Designing a minibinder against a Mut7-C RNase domain-containing protein

The starting design is an 85-residue, three-helix minibinder lying across a Mut7-C RNase domain-containing protein. Every structure and outcome described here is a computational prediction, with nothing measured.

Target sequence: MTKIIVDGMLGNVAKWLRLLGIDTYYERDLEDDKLIELASKYNAILITGDEELSFKAFRKNIKVILLKNKLTKKSMIKKVLSELNINKNNLEIGSRCIRCNNLLKPIDKNLISNKLPKKIIENNDEFWYCDKCDKIYWYGSHWRNIEKELNEILA

Starting binder: NSVDEAEFSDPELRALVAEFRALRREYRRLRRAGAPQEELSEVFERIRRVRREIARLIYREYPNVADFLRLQMRFVGFIGGALQQ

Predicted starting complex, target first:
Amino acid sequence: MTKIIVDGMLGNVAKWLRLLGIDTYYERDLEDDKLIELASKYNAILITGDEELSFKAFRKNIKVILLKNKLTKKSMIKKVLSELNINKNNLEIGSRCIRCNNLLKPIDKNLISNKLPKKIIENNDEFWYCDKCDKIYWYGSHWRNIEKELNEILA
Amino acid sequence: NSVDEAEFSDPELRALVAEFRALRREYRRLRRAGAPQEELSEVFERIRRVRREIARLIYREYPNVADFLRLQMRFVGFIGGALQQ
């Protein structure tokens, strides 16, 4: 999967790319020069809405995807997927922590039964967790809203 | 929400789902036993490879995006709620 660095102004885009399973580096407060340095170090594609940063990175042979302010969030994500030439069947949707980008690992229900409400433990058989954030994931009630937005993005 | 290979009629998909379930059990067993990180990583990478193949076969059988998403999410973790916005 292609590595991506997202400009600090595009946090919502970064969360959605991570939800789609794309390896997405994002930190809110990085300076432009640091973003360029990291993109060069990891051979990553830089995603930004900042034209000046875009030109600066381009001059240093960094591939850039420029997301102009007029685009909606869904259009921005569609543009990223198109420029990365990504088909939906190659995505590991739901495989990454949207908070920290780490891949989610299987975890025994019994190891976490005291960390979640009893109703969640009783109603779900499979749990995943981010070993960086210690956050636990399961098939939750909000999937319908996310499915609707993903359907529009991937259609 | 537990996936079962018997839910699928395609033999190739049934075999992959069975393999996915077996690998997931193996990962959890090794983790409980305190296995070295290298061994855990090896099994996890096999889970990822099998999961990617399952996604490709599901998309082949269910090119409708909503059906594809509904089925694929049974093989991955997922965050609900406002924190995903």

Binder helix 1 lies along the target's Lys105 to Asp108 loop and reaches Glu126 and Trp128. Helix 2 offers arginines to the target's Glu92, helix 3 rests against the target helix bearing Trp143 and Leu150, and the tail loop meets the target around Trp138. All mutations are in the binder, and each mutant is compared with the parent sequence, the best design up to that point.

What do Tyr59Phe, Gln72Ser and Ile79Gly do together? Predicted binding is stronger, and all three enter the parent sequence. In the tail, Ile79 packed against the target's Ile98 and Tyr137, whereas Gly79 makes a backbone hydrogen bond with target Trp138, perhaps helped by glycine's flexibility. Phe59 keeps target Asn89 but leaves Lys88, and Ser72 gives up only marginal contacts.

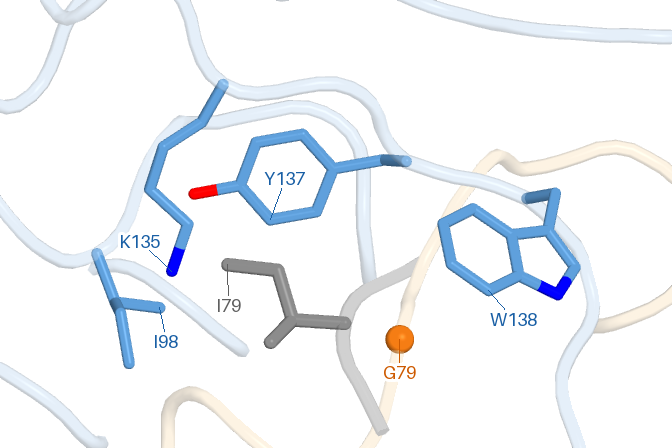
Ile79Gly near target Ile98, Tyr137 and Trp138, with the old side chain gray, the new one orange and target residues blue. Each close-up shows one of several predicted models, with close polar atoms joined by dashes; the discussion ignores those that don't recur across predictions.

How do Val3Ala, Tyr27Leu and Phe78Ile fare? The mutant scores far below the parent sequence and cannot be placed reliably on the target. Two aromatic rings go at once: Tyr27 lay on the target's Lys105 and Pro106, and Phe78 on its Leu19, Trp143 and Ile146. Either loss could matter, while Val3 only grazed the target.

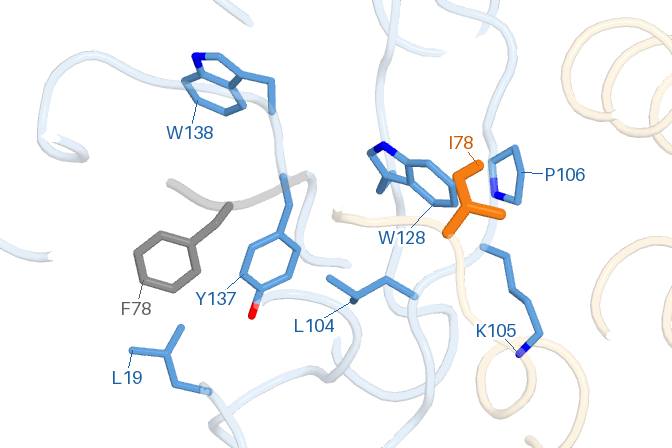
Phe78Ile laid onto the earlier design's pose, with target Leu19, Trp128, Tyr137 and Trp138.

What about Arg51Gln with Gln84His? The pair is expected to hurt badly. Arg51 in helix 2 formed a salt bridge with target Glu92, which neutral glutamine cannot replace. His84 merely brushes target Lys135, and binder Val76 and Phe78 lose some packing.

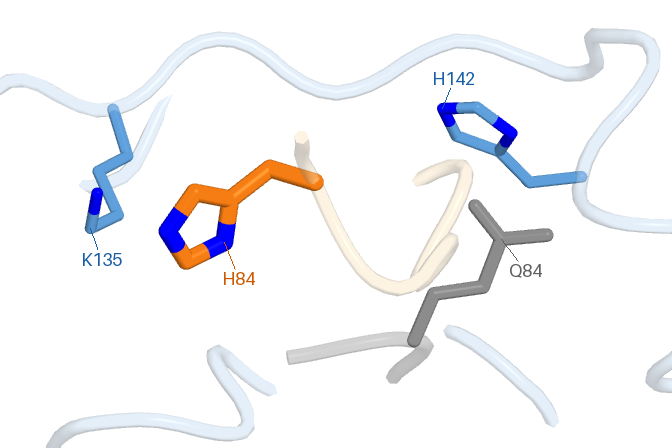
Gln84His near target Lys135 and His142, with the old binder laid onto the new pose.

What follows from Arg24Gln and Phe68Trp? The mutant comes out ahead in the prediction and becomes the parent sequence. Phe68 in helix 3 hardly reached the target, but the larger tryptophan packs on target Asn89 and Ile93. Gln24 trades a salt bridge to target Glu126 for a hydrogen bond, and binder Arg21 takes over the charge pairing. Binder Arg51 loses its bridge to Glu92, so that bridge appears not to be indispensable.

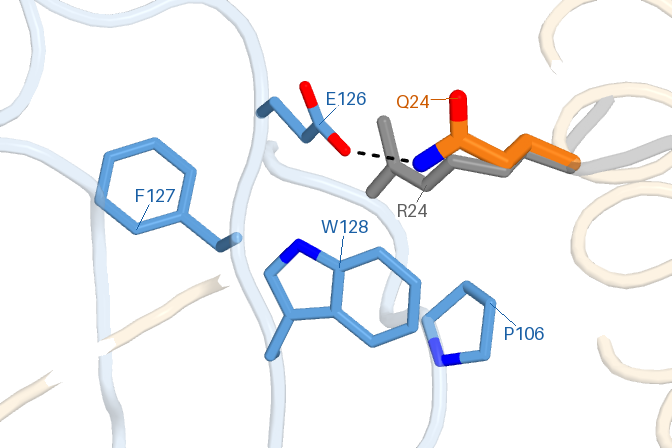
Arg24Gln beside target Pro106, Glu126 and Trp128.

How does the design respond to Phe44Trp and Ala66Ile? Predicted binding is much weaker, with no dependable pose. Phe44 in helix 2 sat on the target's Leu103 to Pro106 stretch, and the backbone of Ala66 hydrogen-bonded to target Asn151. Both replacements are bulkier and may crowd these close approaches.

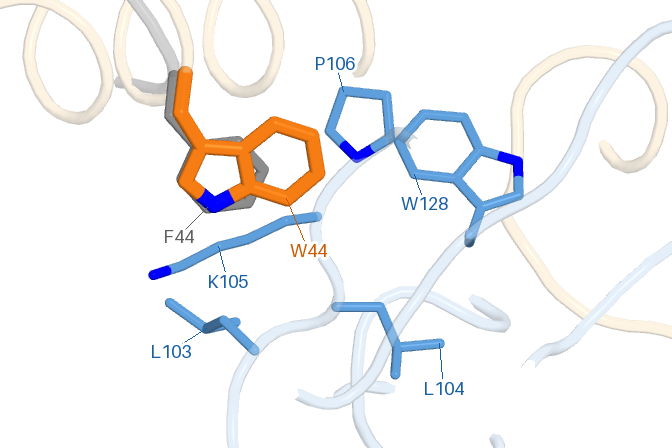
Phe44Trp with target Leu103, Leu104, Lys105 and Pro106.

Where do Arg51Asn, Met73Ile and Phe78His leave the design? It falls far behind in the prediction. Asn51 loses what little contact the arginine had. Ile73 keeps target Ile93 and Trp143 and adds Tyr139 and Glu147, while His78 leaves target Leu19 and Ile146 for Trp138, Tyr139, Trp143 and a backbone hydrogen bond with Gly94. These contacts do not explain the drop.

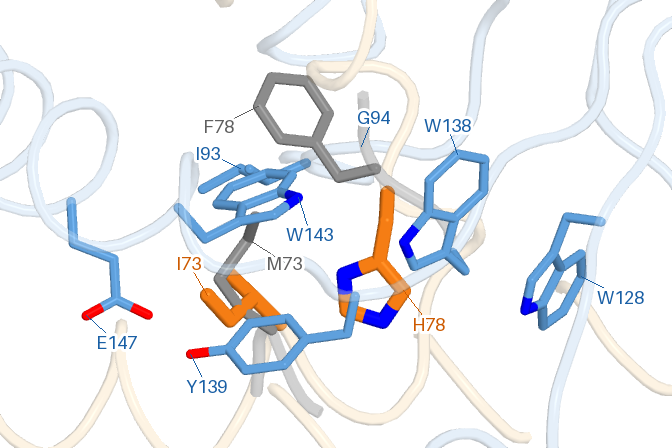
Phe78His and Met73Ile among target Ile93, Gly94, Trp138, Tyr139 and Trp143.

What is the effect of Ser2Tyr, Met73Trp and Ala82Leu? The mutant scores well below the parent sequence. Trp73 stays on target Trp143 but exchanges Ile93 for Tyr139, and may be too large for this part of helix 3. Leu82 adds target Tyr137 to its contact with Ile98, and position 2 remains peripheral.

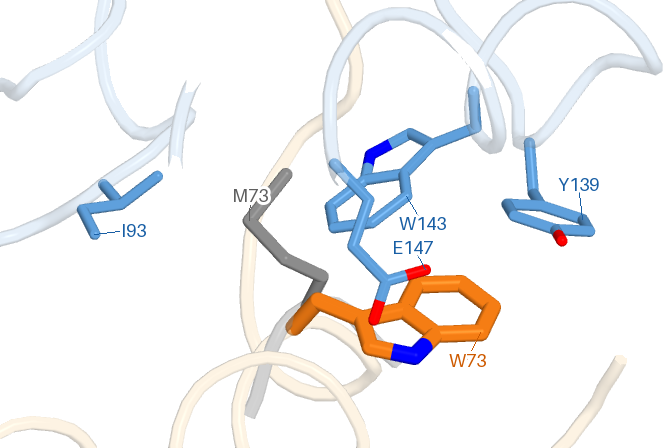
Met73Trp with target Ile93, Tyr139, Trp143 and Glu147.

And Leu69Gln with Ala82Gly? They are expected to hurt considerably. Leu69 packed on target Leu150 and Asn151, and the polar glutamine keeps only Leu150. Gly82 lacks the methyl group that touched target Ile98. Binder Val65, Phe78 and Leu83 also shed contacts, suggesting looser packing along helix 3 and the tail.

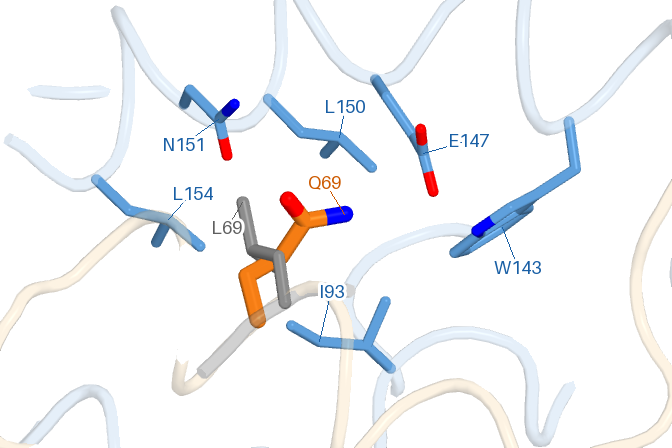
Leu69Gln facing target Leu150, Asn151 and Leu154.

How do Asn1Ala, Arg28Glu and Phe78Tyr compare? Predicted binding is weaker. Glu28 stays on target Ile107 and Asp108 and hydrogen-bonds to their backbone, but loses Pro106 and puts a negative charge beside an aspartate. Tyr78 exchanges target Leu19, Gly94 and Ile146 for Trp143. Either could be responsible, while position 1 has little contact before or after.

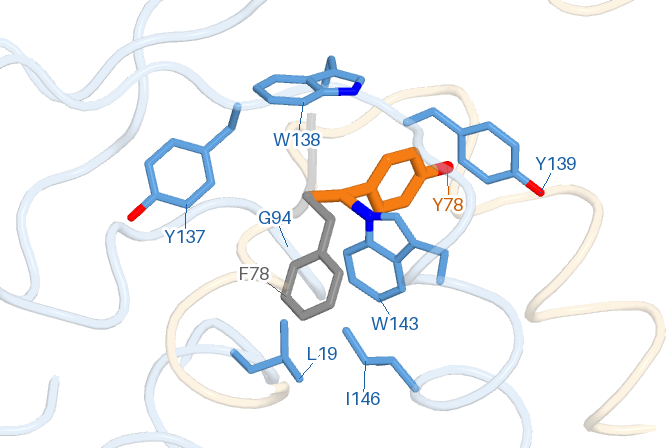
Phe78Tyr with target Leu19, Gly94, Trp143 and Ile146.

What happens when Arg21Gln accompanies Phe44Trp? The mutant scores far lower and has no convincing placement. Gln21 cannot keep the salt bridge to target Glu126. Tryptophan at 44 again coincides with a lost pose, suggesting that the target's Leu103 to Pro106 surface suits the smaller ring, though this mutation is never tested alone.

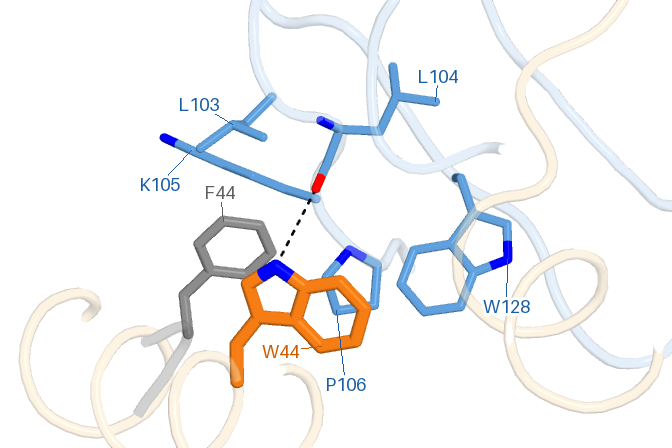
Phe44Trp beside target Leu103, Pro106 and Trp128.

What comes of Gln24Met, Val76Phe and Phe78Ala? Predicted binding is about the same, and the parent sequence stays. Ala78 leaves target Leu19 and Ile146 to settle against Tyr137, Trp138 and Tyr139, with a backbone hydrogen bond to Gly94, so a large ring seems unnecessary here. Met24 swaps its hydrogen bond to target Glu126 for packing on Pro106 and Trp128, and Phe76 shifts from target Gly94 to Glu92.

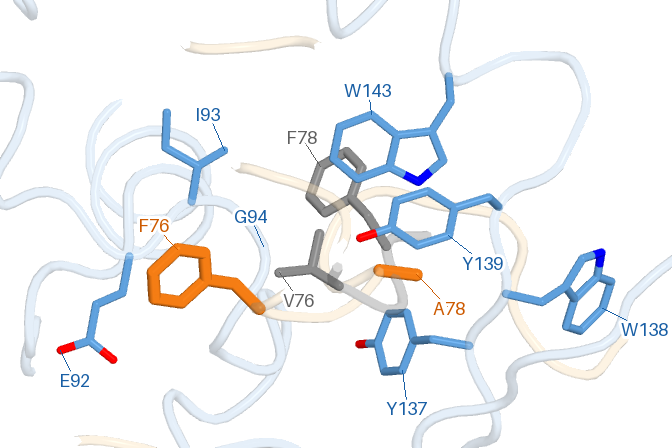
Phe78Ala and Val76Phe near target Glu92, Gly94, Tyr137, Trp138 and Tyr139.

How do Tyr27Ile, Arg31Lys and Phe78Tyr turn out? They come out far behind in the prediction, with no reliable pose. The target's Lys105 and Pro106 lose the ring of Tyr27, and Arg31, which packed on target Tyr129, is shortened. Tyr78 allowed a pose earlier, so suspicion falls on the helix 1 mutations.

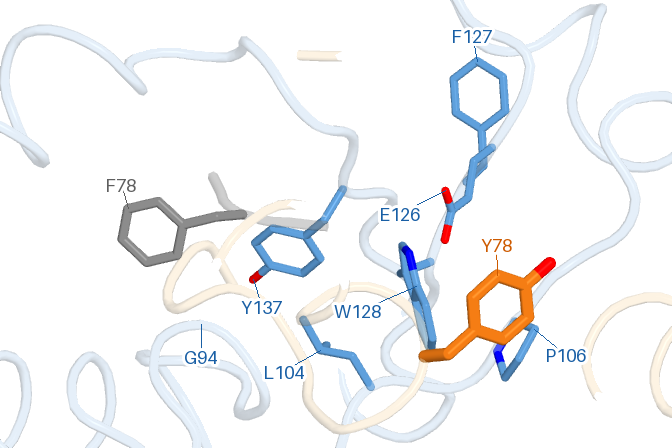
Phe78Tyr laid onto the earlier design's pose, with target Gly94, Trp128 and Tyr137.

What about Tyr27Ala, Phe75Ala and Phe78Ile? Predicted binding is far weaker, and the placement is uncertain. Alanine at 27 offers little to cover target Lys105 and Pro106. Phe75 only skimmed target Glu126 and Trp128, but the loss of Phe78 from target Leu19, Gly94 and Ile146 may also contribute.

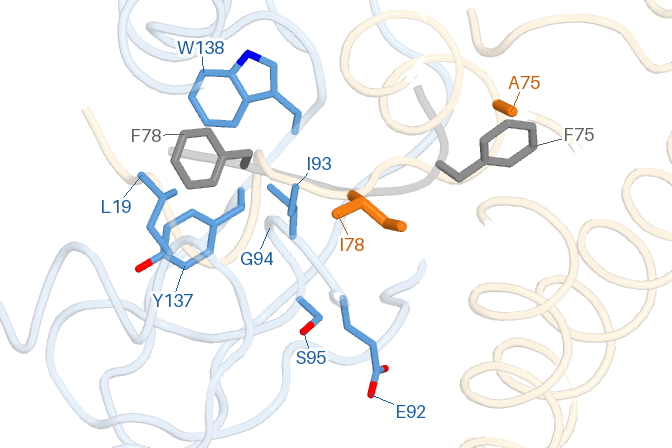
Phe78Ile and Phe75Ala laid onto the earlier design's pose, with target Leu19, Gly94, Tyr137 and Trp138.

What do Tyr27Asp, Phe78Glu and Gly81Asn bring? They are expected to hurt severely, and no trustworthy pose emerges. Acidic side chains replace rings that packed on largely nonpolar surfaces, where burying a charge is probably costly. Asn81 adds bulk where glycine just grazed target His142.

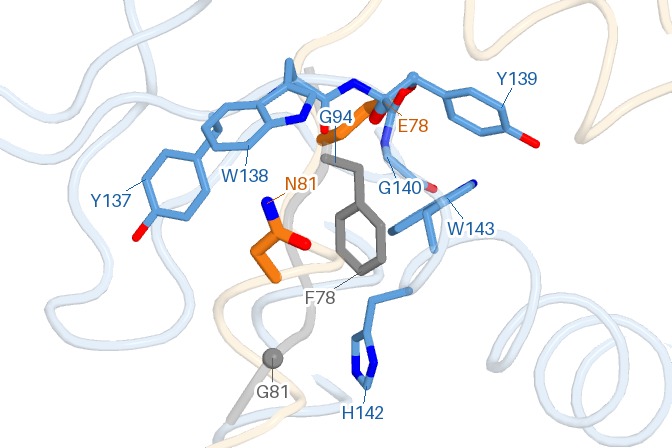
Phe78Glu and Gly81Asn near target Gly94, Trp138, Tyr139 and His142.

How do Arg48Gln, Phe78Pro and Gln84Asn perform? The mutant scores level with the parent sequence and is not kept. The pose shifts, with Pro78 nestling against target Trp128, Tyr137, Trp138 and Tyr139, and Asn84 hydrogen-bonding to the backbone of target Ile136. Gln48 gives up the salt bridge to target Glu92 and most contact with Leu103, but also removes a like charge near Arg96. Gains and losses may cancel.

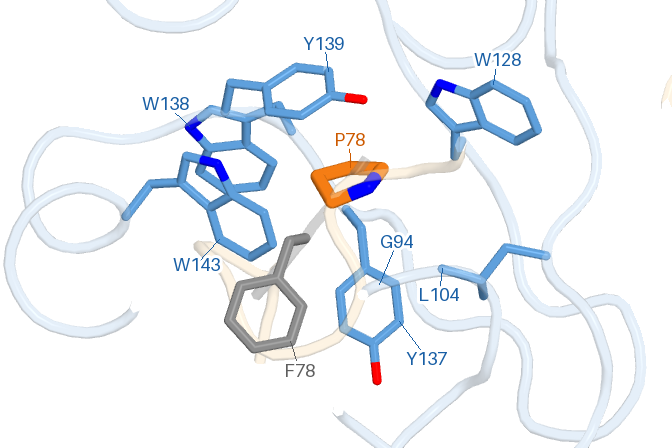
Phe78Pro among target Trp128, Tyr137, Trp138 and Tyr139.

What results from Arg21Lys, Gln24Trp and Arg74Trp? The mutant scores far below the parent sequence, without a credible pose. Arg21 and Gln24 both made polar contacts with target Glu126, and Arg74 packed on target Tyr139. Lysine preserves the charge, so its shorter reach or the bulk of either tryptophan may be the problem.

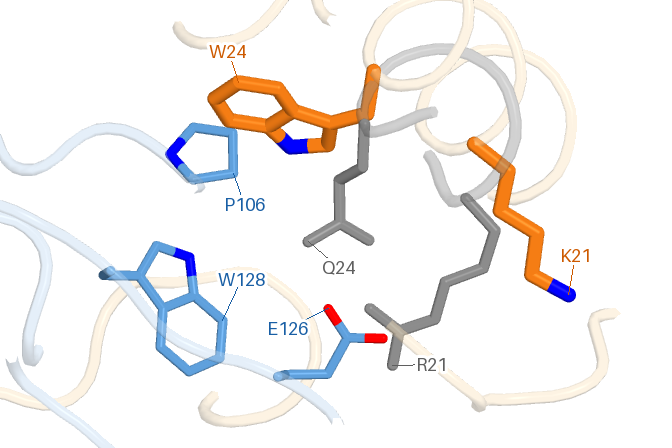
Gln24Trp and Arg21Lys beside target Pro106, Glu126 and Trp128.

What do Arg52Pro, Met73Ala and Phe78Pro do? Predicted binding is stronger, and all three are kept. Pro78 packs on target Trp128, Tyr137, Trp138, Tyr139 and Trp143, aromatic surfaces that generally suit a proline ring. Ala73 leaves target Ile93, retains Trp143 and makes a backbone hydrogen bond to Tyr139, perhaps because its small size allows a closer approach. Pro52 loses the salt bridge to target Glu92, but binder Arg51 regains one. No mutation can be credited alone.

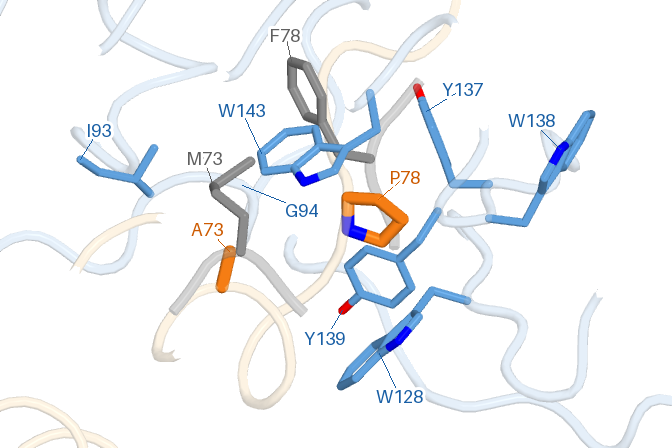
Phe78Pro and Met73Ala with target Trp128, Tyr137, Trp138, Tyr139 and Trp143.

This mutant is the best design overall, scoring far above the start with a confidently predicted interface. It carries Arg24Gln, Arg52Pro, Tyr59Phe, Phe68Trp, Gln72Ser, Met73Ala, Phe78Pro and Ile79Gly.

Final binder: NSVDEAEFSDPELRALVAEFRALQREYRRLRRAGAPQEELSEVFERIRRVRPEIARLIFREYPNVADWLRLSARFVGPGGGALQQ

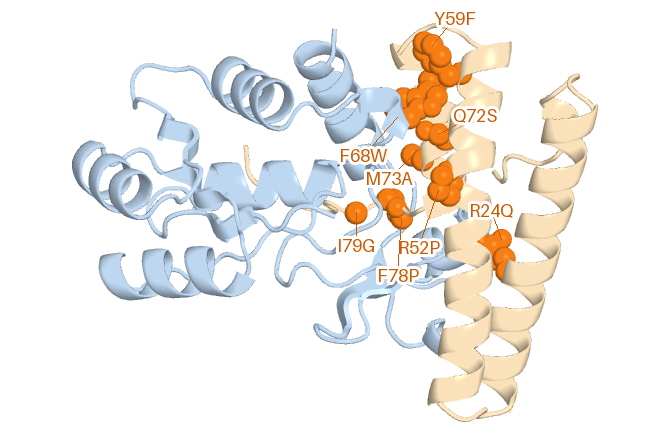
The final complex, with the target pale blue, the binder pale orange and side chains that differ from the start as orange spheres.

What, then, does this target want from a binder? Because the mutations came in groups, each preference is an inference. The predictions favor binder Tyr27 and Phe44 as aromatic cover for the target's Lys105 and Pro106, and arginines at binder positions 21, 32, 48 and 51 facing the target's acidic Glu126, Asp108 and Glu92. In helix 3 they favor tryptophan at 68 against target Asn89 and Ile93, leucine at 69 against target Leu150, and a small residue at 73. In the tail they favor compact proline at 78 among the target's aromatic residues, followed by glycine, whose backbone ends up hydrogen-bonded to target Gly94.

The predictions argue against replacing binder Tyr27, Arg21 or Arg51, enlarging Phe44, placing isoleucine or tryptophan at 73, or putting isoleucine, histidine, tyrosine or glutamate at 78. Close fit appears to count for more than added bulk.